User: The target is a thioredoxin domain-containing protein from Flavobacteriaceae.

Target sequence: MGRIIYTLLLVFSVTLGLHAQQENEVKTDAEKSIWSPTMKAAIEKATTENKPILIYFTGSDWCGPCINLDKNLFHTEKFEEFATENLALYTADFPRNRDLVSKENRKINKELIHRYDQSSFPTIILVDAKGEVLGRKNGAYLPEYYFPFFEKIVSQYK

Starting minibinder: YEEEEADEEEKEEDEDDELLYKMRLKALGPGHPEYDKLMKEFRKFLKGYRERKKARKARAARRNQ

Predicted complex (target, then binder):
Amino acid sequence: MGRIIYTLLLVFSVTLGLHAQQENEVKTDAEKSIWSPTMKAAIEKATTENKPILIYFTGSDWCGPCINLDKNLFHTEKFEEFATENLALYTADFPRNRDLVSKENRKINKELIHRYDQSSFPTIILVDAKGEVLGRKNGAYLPEYYFPFFEKIVSQYK
Amino acid sequence: YEEEEADEEEKEEDEDDELLYKMRLKALGPGHPEYDKLMKEFRKFLKGYRERKKARKARAARRNQ
């Protein structure tokens, strides 16, 4: 009799705890970046999942058109859902605030600039896991111009 | 040992800052109202850059004696 009463109280408390934990997991999942923390991680994901890699060249704290593109495309539910299913993502950021990018990534980002002859911000380059260019868009466009470009490349990707 | 590591870090930061100035100037373009102001900042940076590079070379030469 006493054990049954404690069991019912514990189940109620566990249910409330699970609900709060589920909110934290959903919040944690929403905070979890779909952008790989390194180019190496993006390549590993692209290889494992058989996806092209989107490399985004930006200046996150000084490039006005880049900041607008972040808001109007990359930080939208539509893009995040599309990219989760179809792309590996890496940001090659060149900020004024050095603390925004690790020393290791600053070195890799410089190498990416040279490899792809990048010359303007914002620029996106889609590559395969070997780094061969599948397509490129230089400059900032309205969001509706990006999805036909993404979809064409993804539909042709083997 | 500590001086050599600090010199290498200073050099890398200088090279990164030089690259960033060049990229920001290119993004603005000569017709932009703020181009001349940024170019003035870059010239001031380059003066300091040359002085720091000279000092690093002098310190390296003394370490190799």
């Amino acid at each position: 009799m006493g054990r049954i009463i404690y069991t019912l109280l514990l189940v109620f408390s566990v249910t409330l705890g699970l609900h709060a934990q589920q909110e934290n997991e959903v919040k944690t999942d929403a905070e979890k970046s779909i952008w790989s923390p390194t180019m190496k991680a993006a390549i590993e994901k692209a290889t494992t999942e058989n996806k092209p890699i989107l490399i985004y060249f930006t200046g996150s704290d000084w490039c006005g058109p880049c900041i607008n593109l972040d808001k109007n495309l990359f930080h939208t539910e539509k893009f995040e859902e599309f990219a989760t299913e179809n792309l590996a993502l890496y940001t090659a950021d060149f900020p004024r605030n050095r603390d925004l990018v690790s020393k290791e990534n600053r070195k890799i980002n410089k190498e990416l600039i040279h490899r792809y002859d990048q010359s303007s911000f914002p620029t996106i380059i889609l590559v395969d896991a070997k780094g061969e260019v599948l397509g490129r868009k230089n400059g900032a466009y309205l969001p509706e111009y990006y999805f036909p470009f993404f979809e064409k490349i993804v539909s042709q990707y083997k | 040992y500590e001086e050599e590591e600090a010199d290498e870090e200073e050099k890398e930061e200088d090279e990164d800052d030089e690259l960033l100035y060049k990229m920001r100037l290119k993004a603005l373009g000569p017709g932009h109202p703020e181009y001349d102001k940024l170019m003035k900042e870059f010239r001031k940076f380059l003066k300091g850059y040359r002085e720091r590079k000279k000092a690093r070379k002098a310190r390296a030469a003394r370490r190799n004696q």

Every structure here, and every gain, loss or lack of change, is computed rather than measured.

What does L20W do to the binder?

Advisor: L20W comes out behind the start in the prediction. The binder's L20, in its first helix, rests against target W62, F94 and R96. Tryptophan loses F94, and binder E13 and R24 lose contacts with target R98 and R96, respectively. The large ring probably fits poorly here.

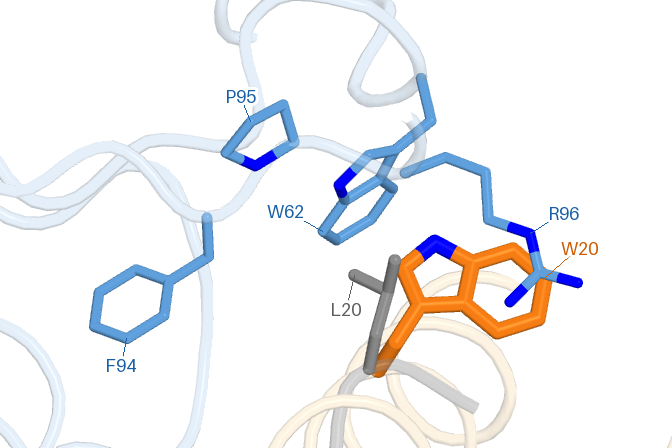
L20W beside target W62, F94, P95 and R96, with the old side chain gray, the new one orange and target residues blue. Here and below, any dashes link polar atoms that lie close in one sampled model; the text counts only contacts that most of the models share.

User: What about A27I?

Advisor: A27I is disfavored by the calculation. Alanine touches only target W62, while isoleucine also reaches S120 and F121. However, binder E13 loses its backbone hydrogen bond to target R98, so the branched side chain may shift the helix.

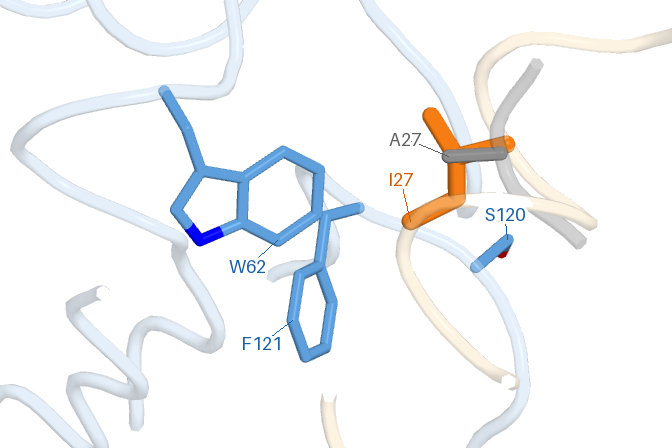
A27I with target W62, S120 and F121.

User: And D17I?

Advisor: D17I leaves computed binding about the same and is not kept. Isoleucine gives up the salt bridge to target R98 and finds no lasting partner. Binder D16 pairs with R98 instead, which may compensate.

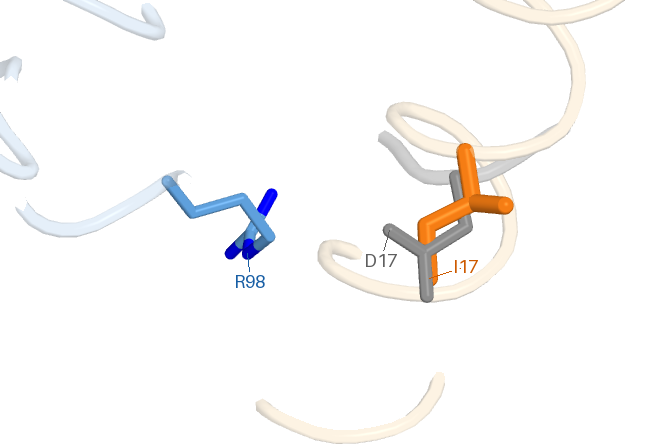
D17I near target R98.

User: How does D16S fare?

Advisor: Computed binding goes down with D16S. The aspartate forms salt bridges with target R106 and K110, whereas the short, neutral serine only grazes K110. Losing that attraction is the likely cost. The start remains the best design so far.

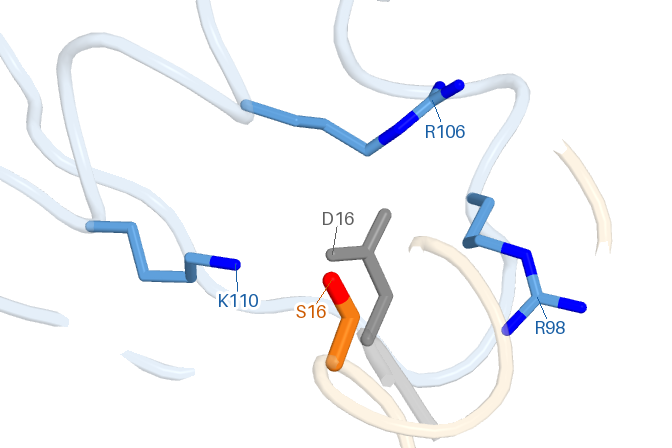
D16S with target R98, R106 and K110.

User: What happens with M23L?

Advisor: M23L comes out ahead in the prediction, giving the new best design so far. Methionine lies against target F94 and F121. Leucine keeps both and adds W62 and S119, while binder L19 also reaches F94. Leucine's compact, branched shape seems to suit this aromatic patch.

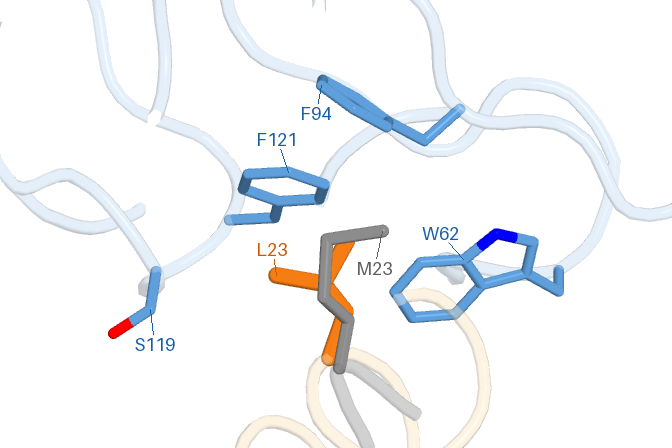
M23L among target W62, F94, S119 and F121.

User: What does K26L do on that background?

Advisor: The predicted effect of K26L is negative. Lysine touches target S119 and hydrogen-bonds to it, but leucine has no polar group to offer and only brushes it. Salt bridges from binder E12 to target K103 and from binder D16 to target R106 also disappear.

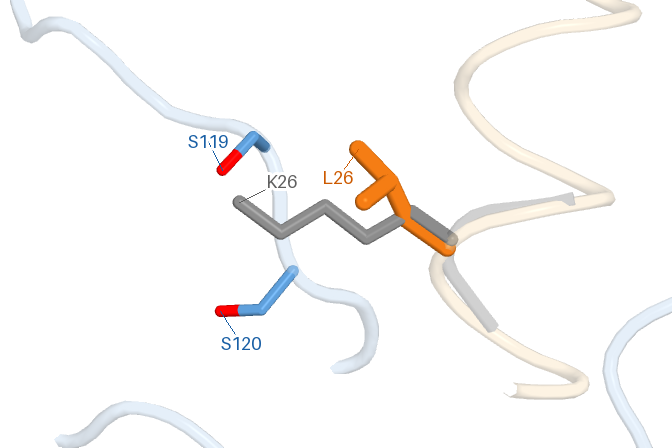
K26L beside target S119 and S120.

User: And L23M+R24A?

Advisor: L23M+R24A is far less likely to bind, by the model. It undoes the leucine replacement and removes an arginine that lies against target W62 and R96. The variant cannot be placed reliably on the target, so no new contacts explain the drop, and R24A's own share is uncertain.

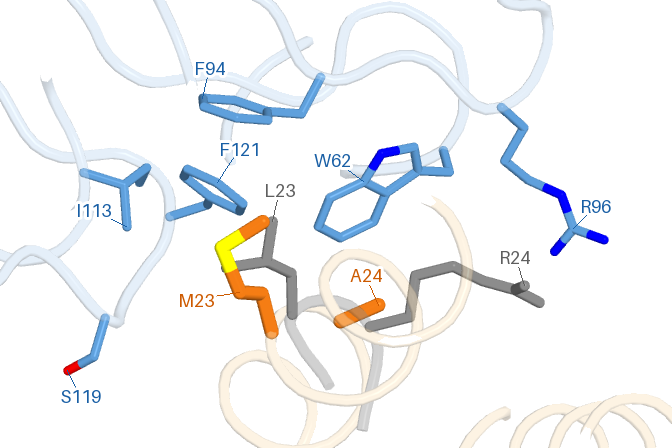
L23M+R24A with target W62, F94, R96, I113, S119 and F121.

User: What about D17E+R24V?

Advisor: The calculation disfavors D17E+R24V. Glutamate preserves the salt bridge to target R98, while valine keeps target W62 but leaves R96. Binder E41 gains a bridge to R96, yet the bridges to target K103 and R106 are lost. Neither replacement can be blamed alone, and the best design so far still carries only M23L.

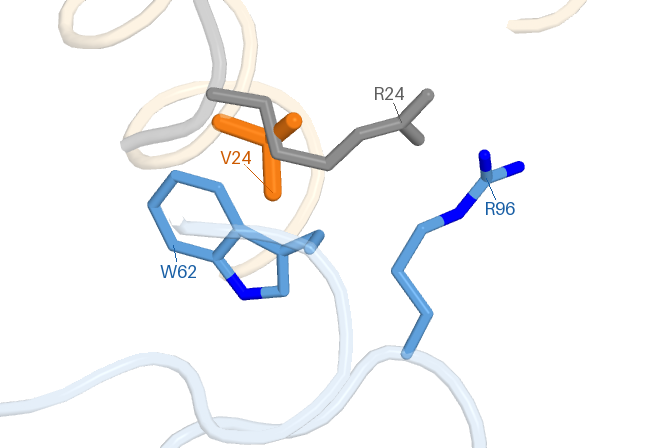
R24V beside target W62 and R96.

User: How does L20V compare?

Advisor: Computed binding goes up with L20V, which is carried forward alongside M23L. In this background leucine touches target W62 and R96, whereas valine sits against F94, P95 and R96. Binder L23 now reaches target I113, and binder E13 trades its backbone hydrogen bond with target R98 for a salt bridge. Given the tryptophan result, a smaller side chain plausibly lets the helix settle better.

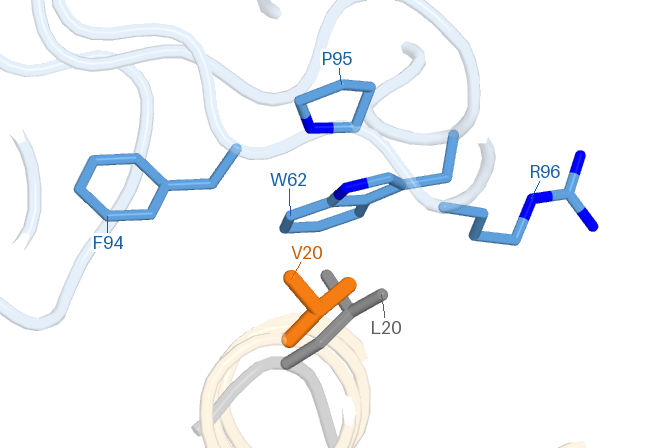
L20V with target W62, F94, P95 and R96.

User: What does D17N+L23G do?

Advisor: D17N+L23G comes out behind in the prediction. Asparagine loses the salt bridge to target R98, although binder D16 picks one up. Glycine reduces leucine's broad contact to faint touches on target W62 and F121. Emptying that hydrophobic patch is a likely cost, but the pair does not isolate it.

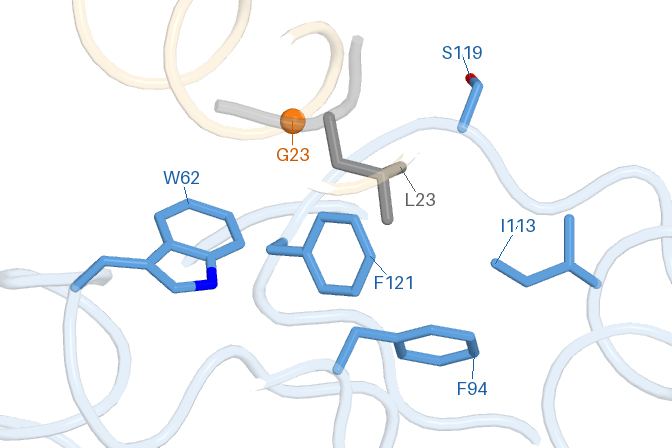
L23G among target W62, F94, I113, S119 and F121.

User: And K26Q?

Advisor: K26Q makes no clear difference to the prediction, so lysine stays. Glutamine keeps both the contact and the hydrogen bond with target S119. Together with K26L, this suggests that hydrogen bonding matters more here than charge.

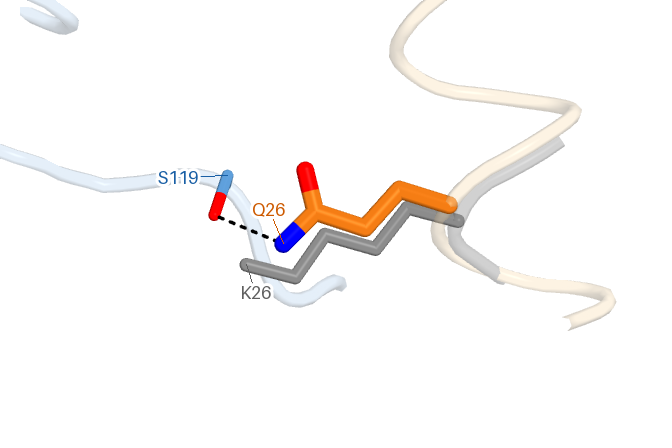
K26Q next to target S119.

User: What happens with D16N+A27N?

Advisor: D16N+A27N is favored by the calculation, and both replacements join the best design so far. Binder N16 gives up the salt bridges to target R106 and K110 but rests against R98 and R106, while binder E12 now pairs with R106. Binder N27 keeps target W62, adds S120 and F121, and hydrogen-bonds to the backbone of S119 and F121. Those bonds, which isoleucine's side chain cannot make, may explain the gain, though neither replacement is tested alone.

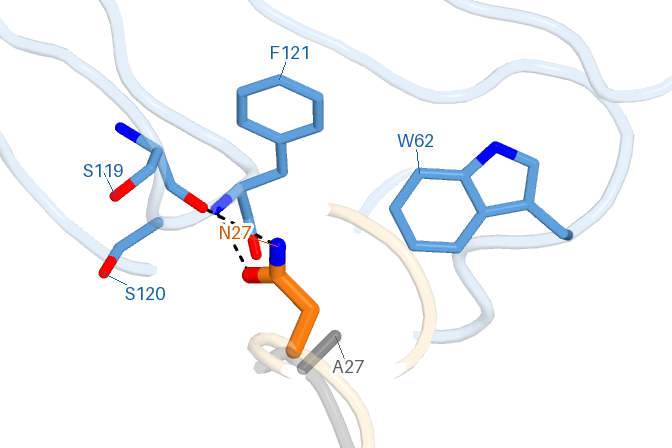
A27N with target W62, S119, S120 and F121.

User: What about R24P?

Advisor: Computed binding goes down sharply with R24P. Arginine lies against target W62 and R96, and the proline variant has no dependable bound structure to compare. Proline lacks the backbone hydrogen that a helix relies on, so it probably distorts the binding helix.

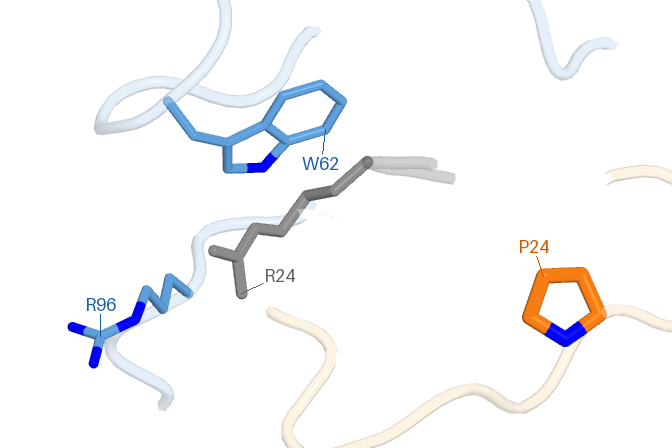
R24P laid onto the earlier design's pose, beside target W62 and R96.

User: How does L23S+N27V fare?

Advisor: For L23S+N27V the predicted effect is negative. Serine keeps target W62 and F121 but loses F94, I113 and S119. Valine touches target W62 and P65 and forfeits asparagine's hydrogen bonds to the backbone. Either loss could contribute.

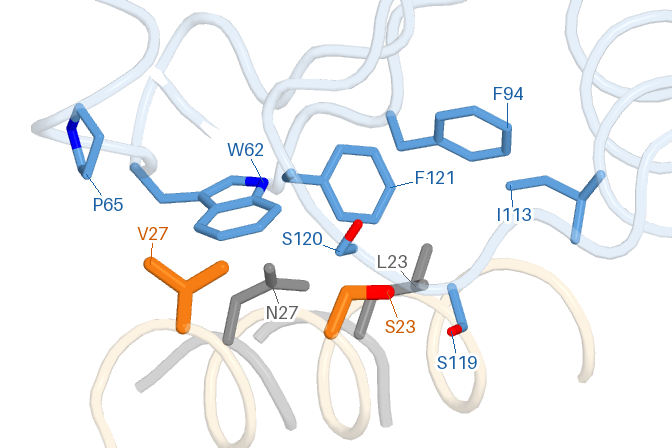
L23S+N27V with target W62, P65, F94, I113, S119, S120 and F121.

User: And L23I?

Advisor: L23I comes out about level in the prediction, and leucine is retained. Isoleucine loses target S119 but still meets W62, F94, I113 and F121, so a similar hydrophobic volume appears to serve equally well.

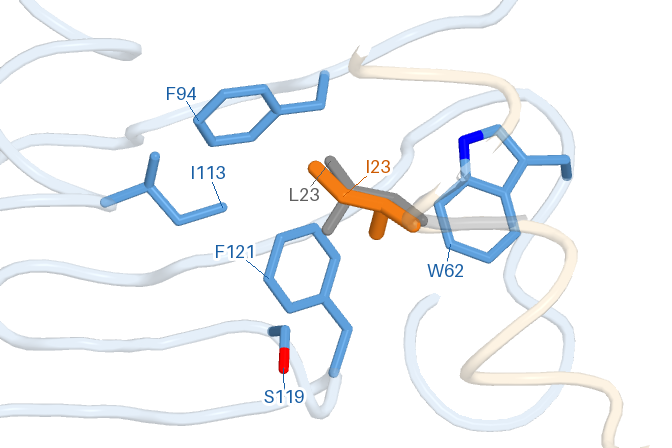
L23I among target W62, F94, I113, S119 and F121.

User: What does R24H do?

Advisor: The predicted effect of R24H is neutral, so arginine stays. Histidine keeps the contact with target W62 and hydrogen-bonds to R96, where arginine places two positive charges close together. Binder Y21 and E41 also engage R96. The contacts do not explain why these additions bring no gain.

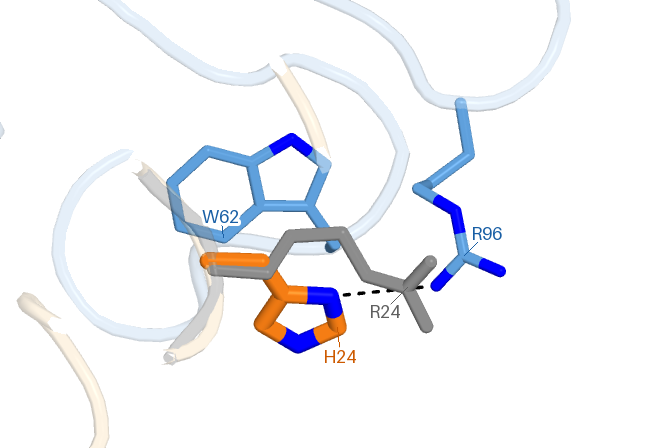
R24H beside target W62 and R96.

User: What about D17Q?

Advisor: The D17Q variant is less likely to bind, by the model. Glutamine loses the salt bridge to target R98 and holds no stable contact, and binder N16 also leaves R98. D17I may be tolerated in the starting design because D16 can take over the bridge, which the neutral N16 cannot.

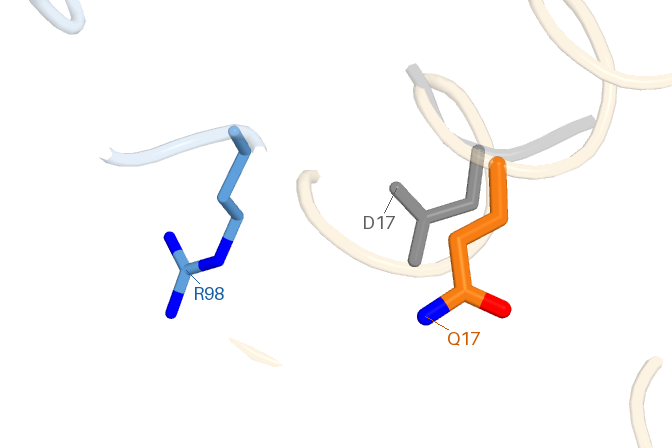
D17Q near target R98.

User: How does L23Q compare?

Advisor: L23Q is disfavored by the calculation. Glutamine touches target W62 and F121 but loses F94, I113 and S119, and binder N27 loses its hydrogen bond to the S119 backbone. A polar amide seems poorly suited to this largely hydrophobic patch.

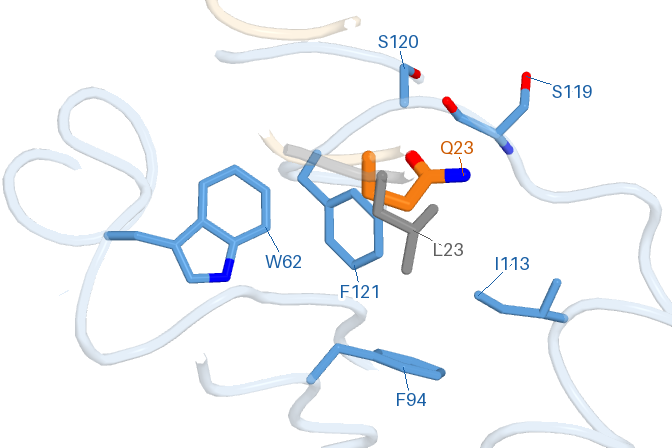
L23Q with target W62, F94, I113, S119, S120 and F121.

User: Which design is best overall?

Advisor: The variant carrying D16N+L20V+M23L+A27N, which comes out far ahead of the start in the prediction and has a confidently modelled interface.

Its sequence: YEEEEADEEEKEEDENDELVYKLRLKNLGPGHPEYDKLMKEFRKFLKGYRERKKARKARAARRNQ

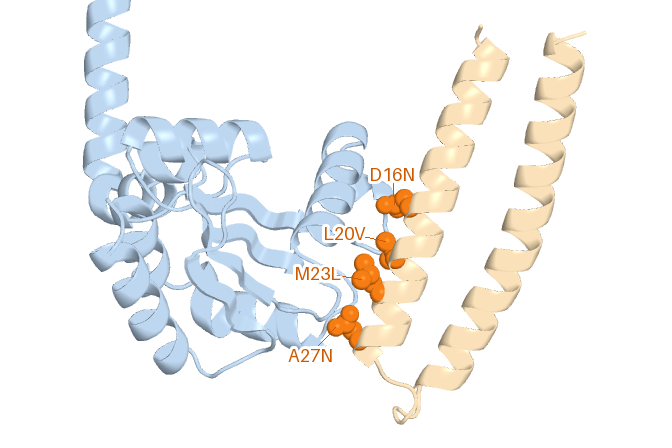
The whole final complex, with the target pale blue, the binder pale orange and side chains that differ from the start as orange spheres.

User: What does this target want from a binder?

Advisor: The predictions favor a helix that covers target W62, F94, I113 and F121, with leucine or isoleucine at binder position 23 and a small hydrophobic residue, valine, at 20. Beside that patch they favor hydrogen bonding: lysine or glutamine at 26 for target S119, and asparagine at 27 for the loop backbone, though its benefit is seen only together with N16. Arginine or histidine at 24 suits target W62 and R96.

The target's basic R98 and R106 appear to want acidic partners, supplied here by binder E13, D17 and E12. The predictions argue against removing such a charge when no neighbor can take over. They also disfavor tryptophan at 20, a polar or tiny residue at 23, leucine at 26, isoleucine at 27 and, especially, proline at 24.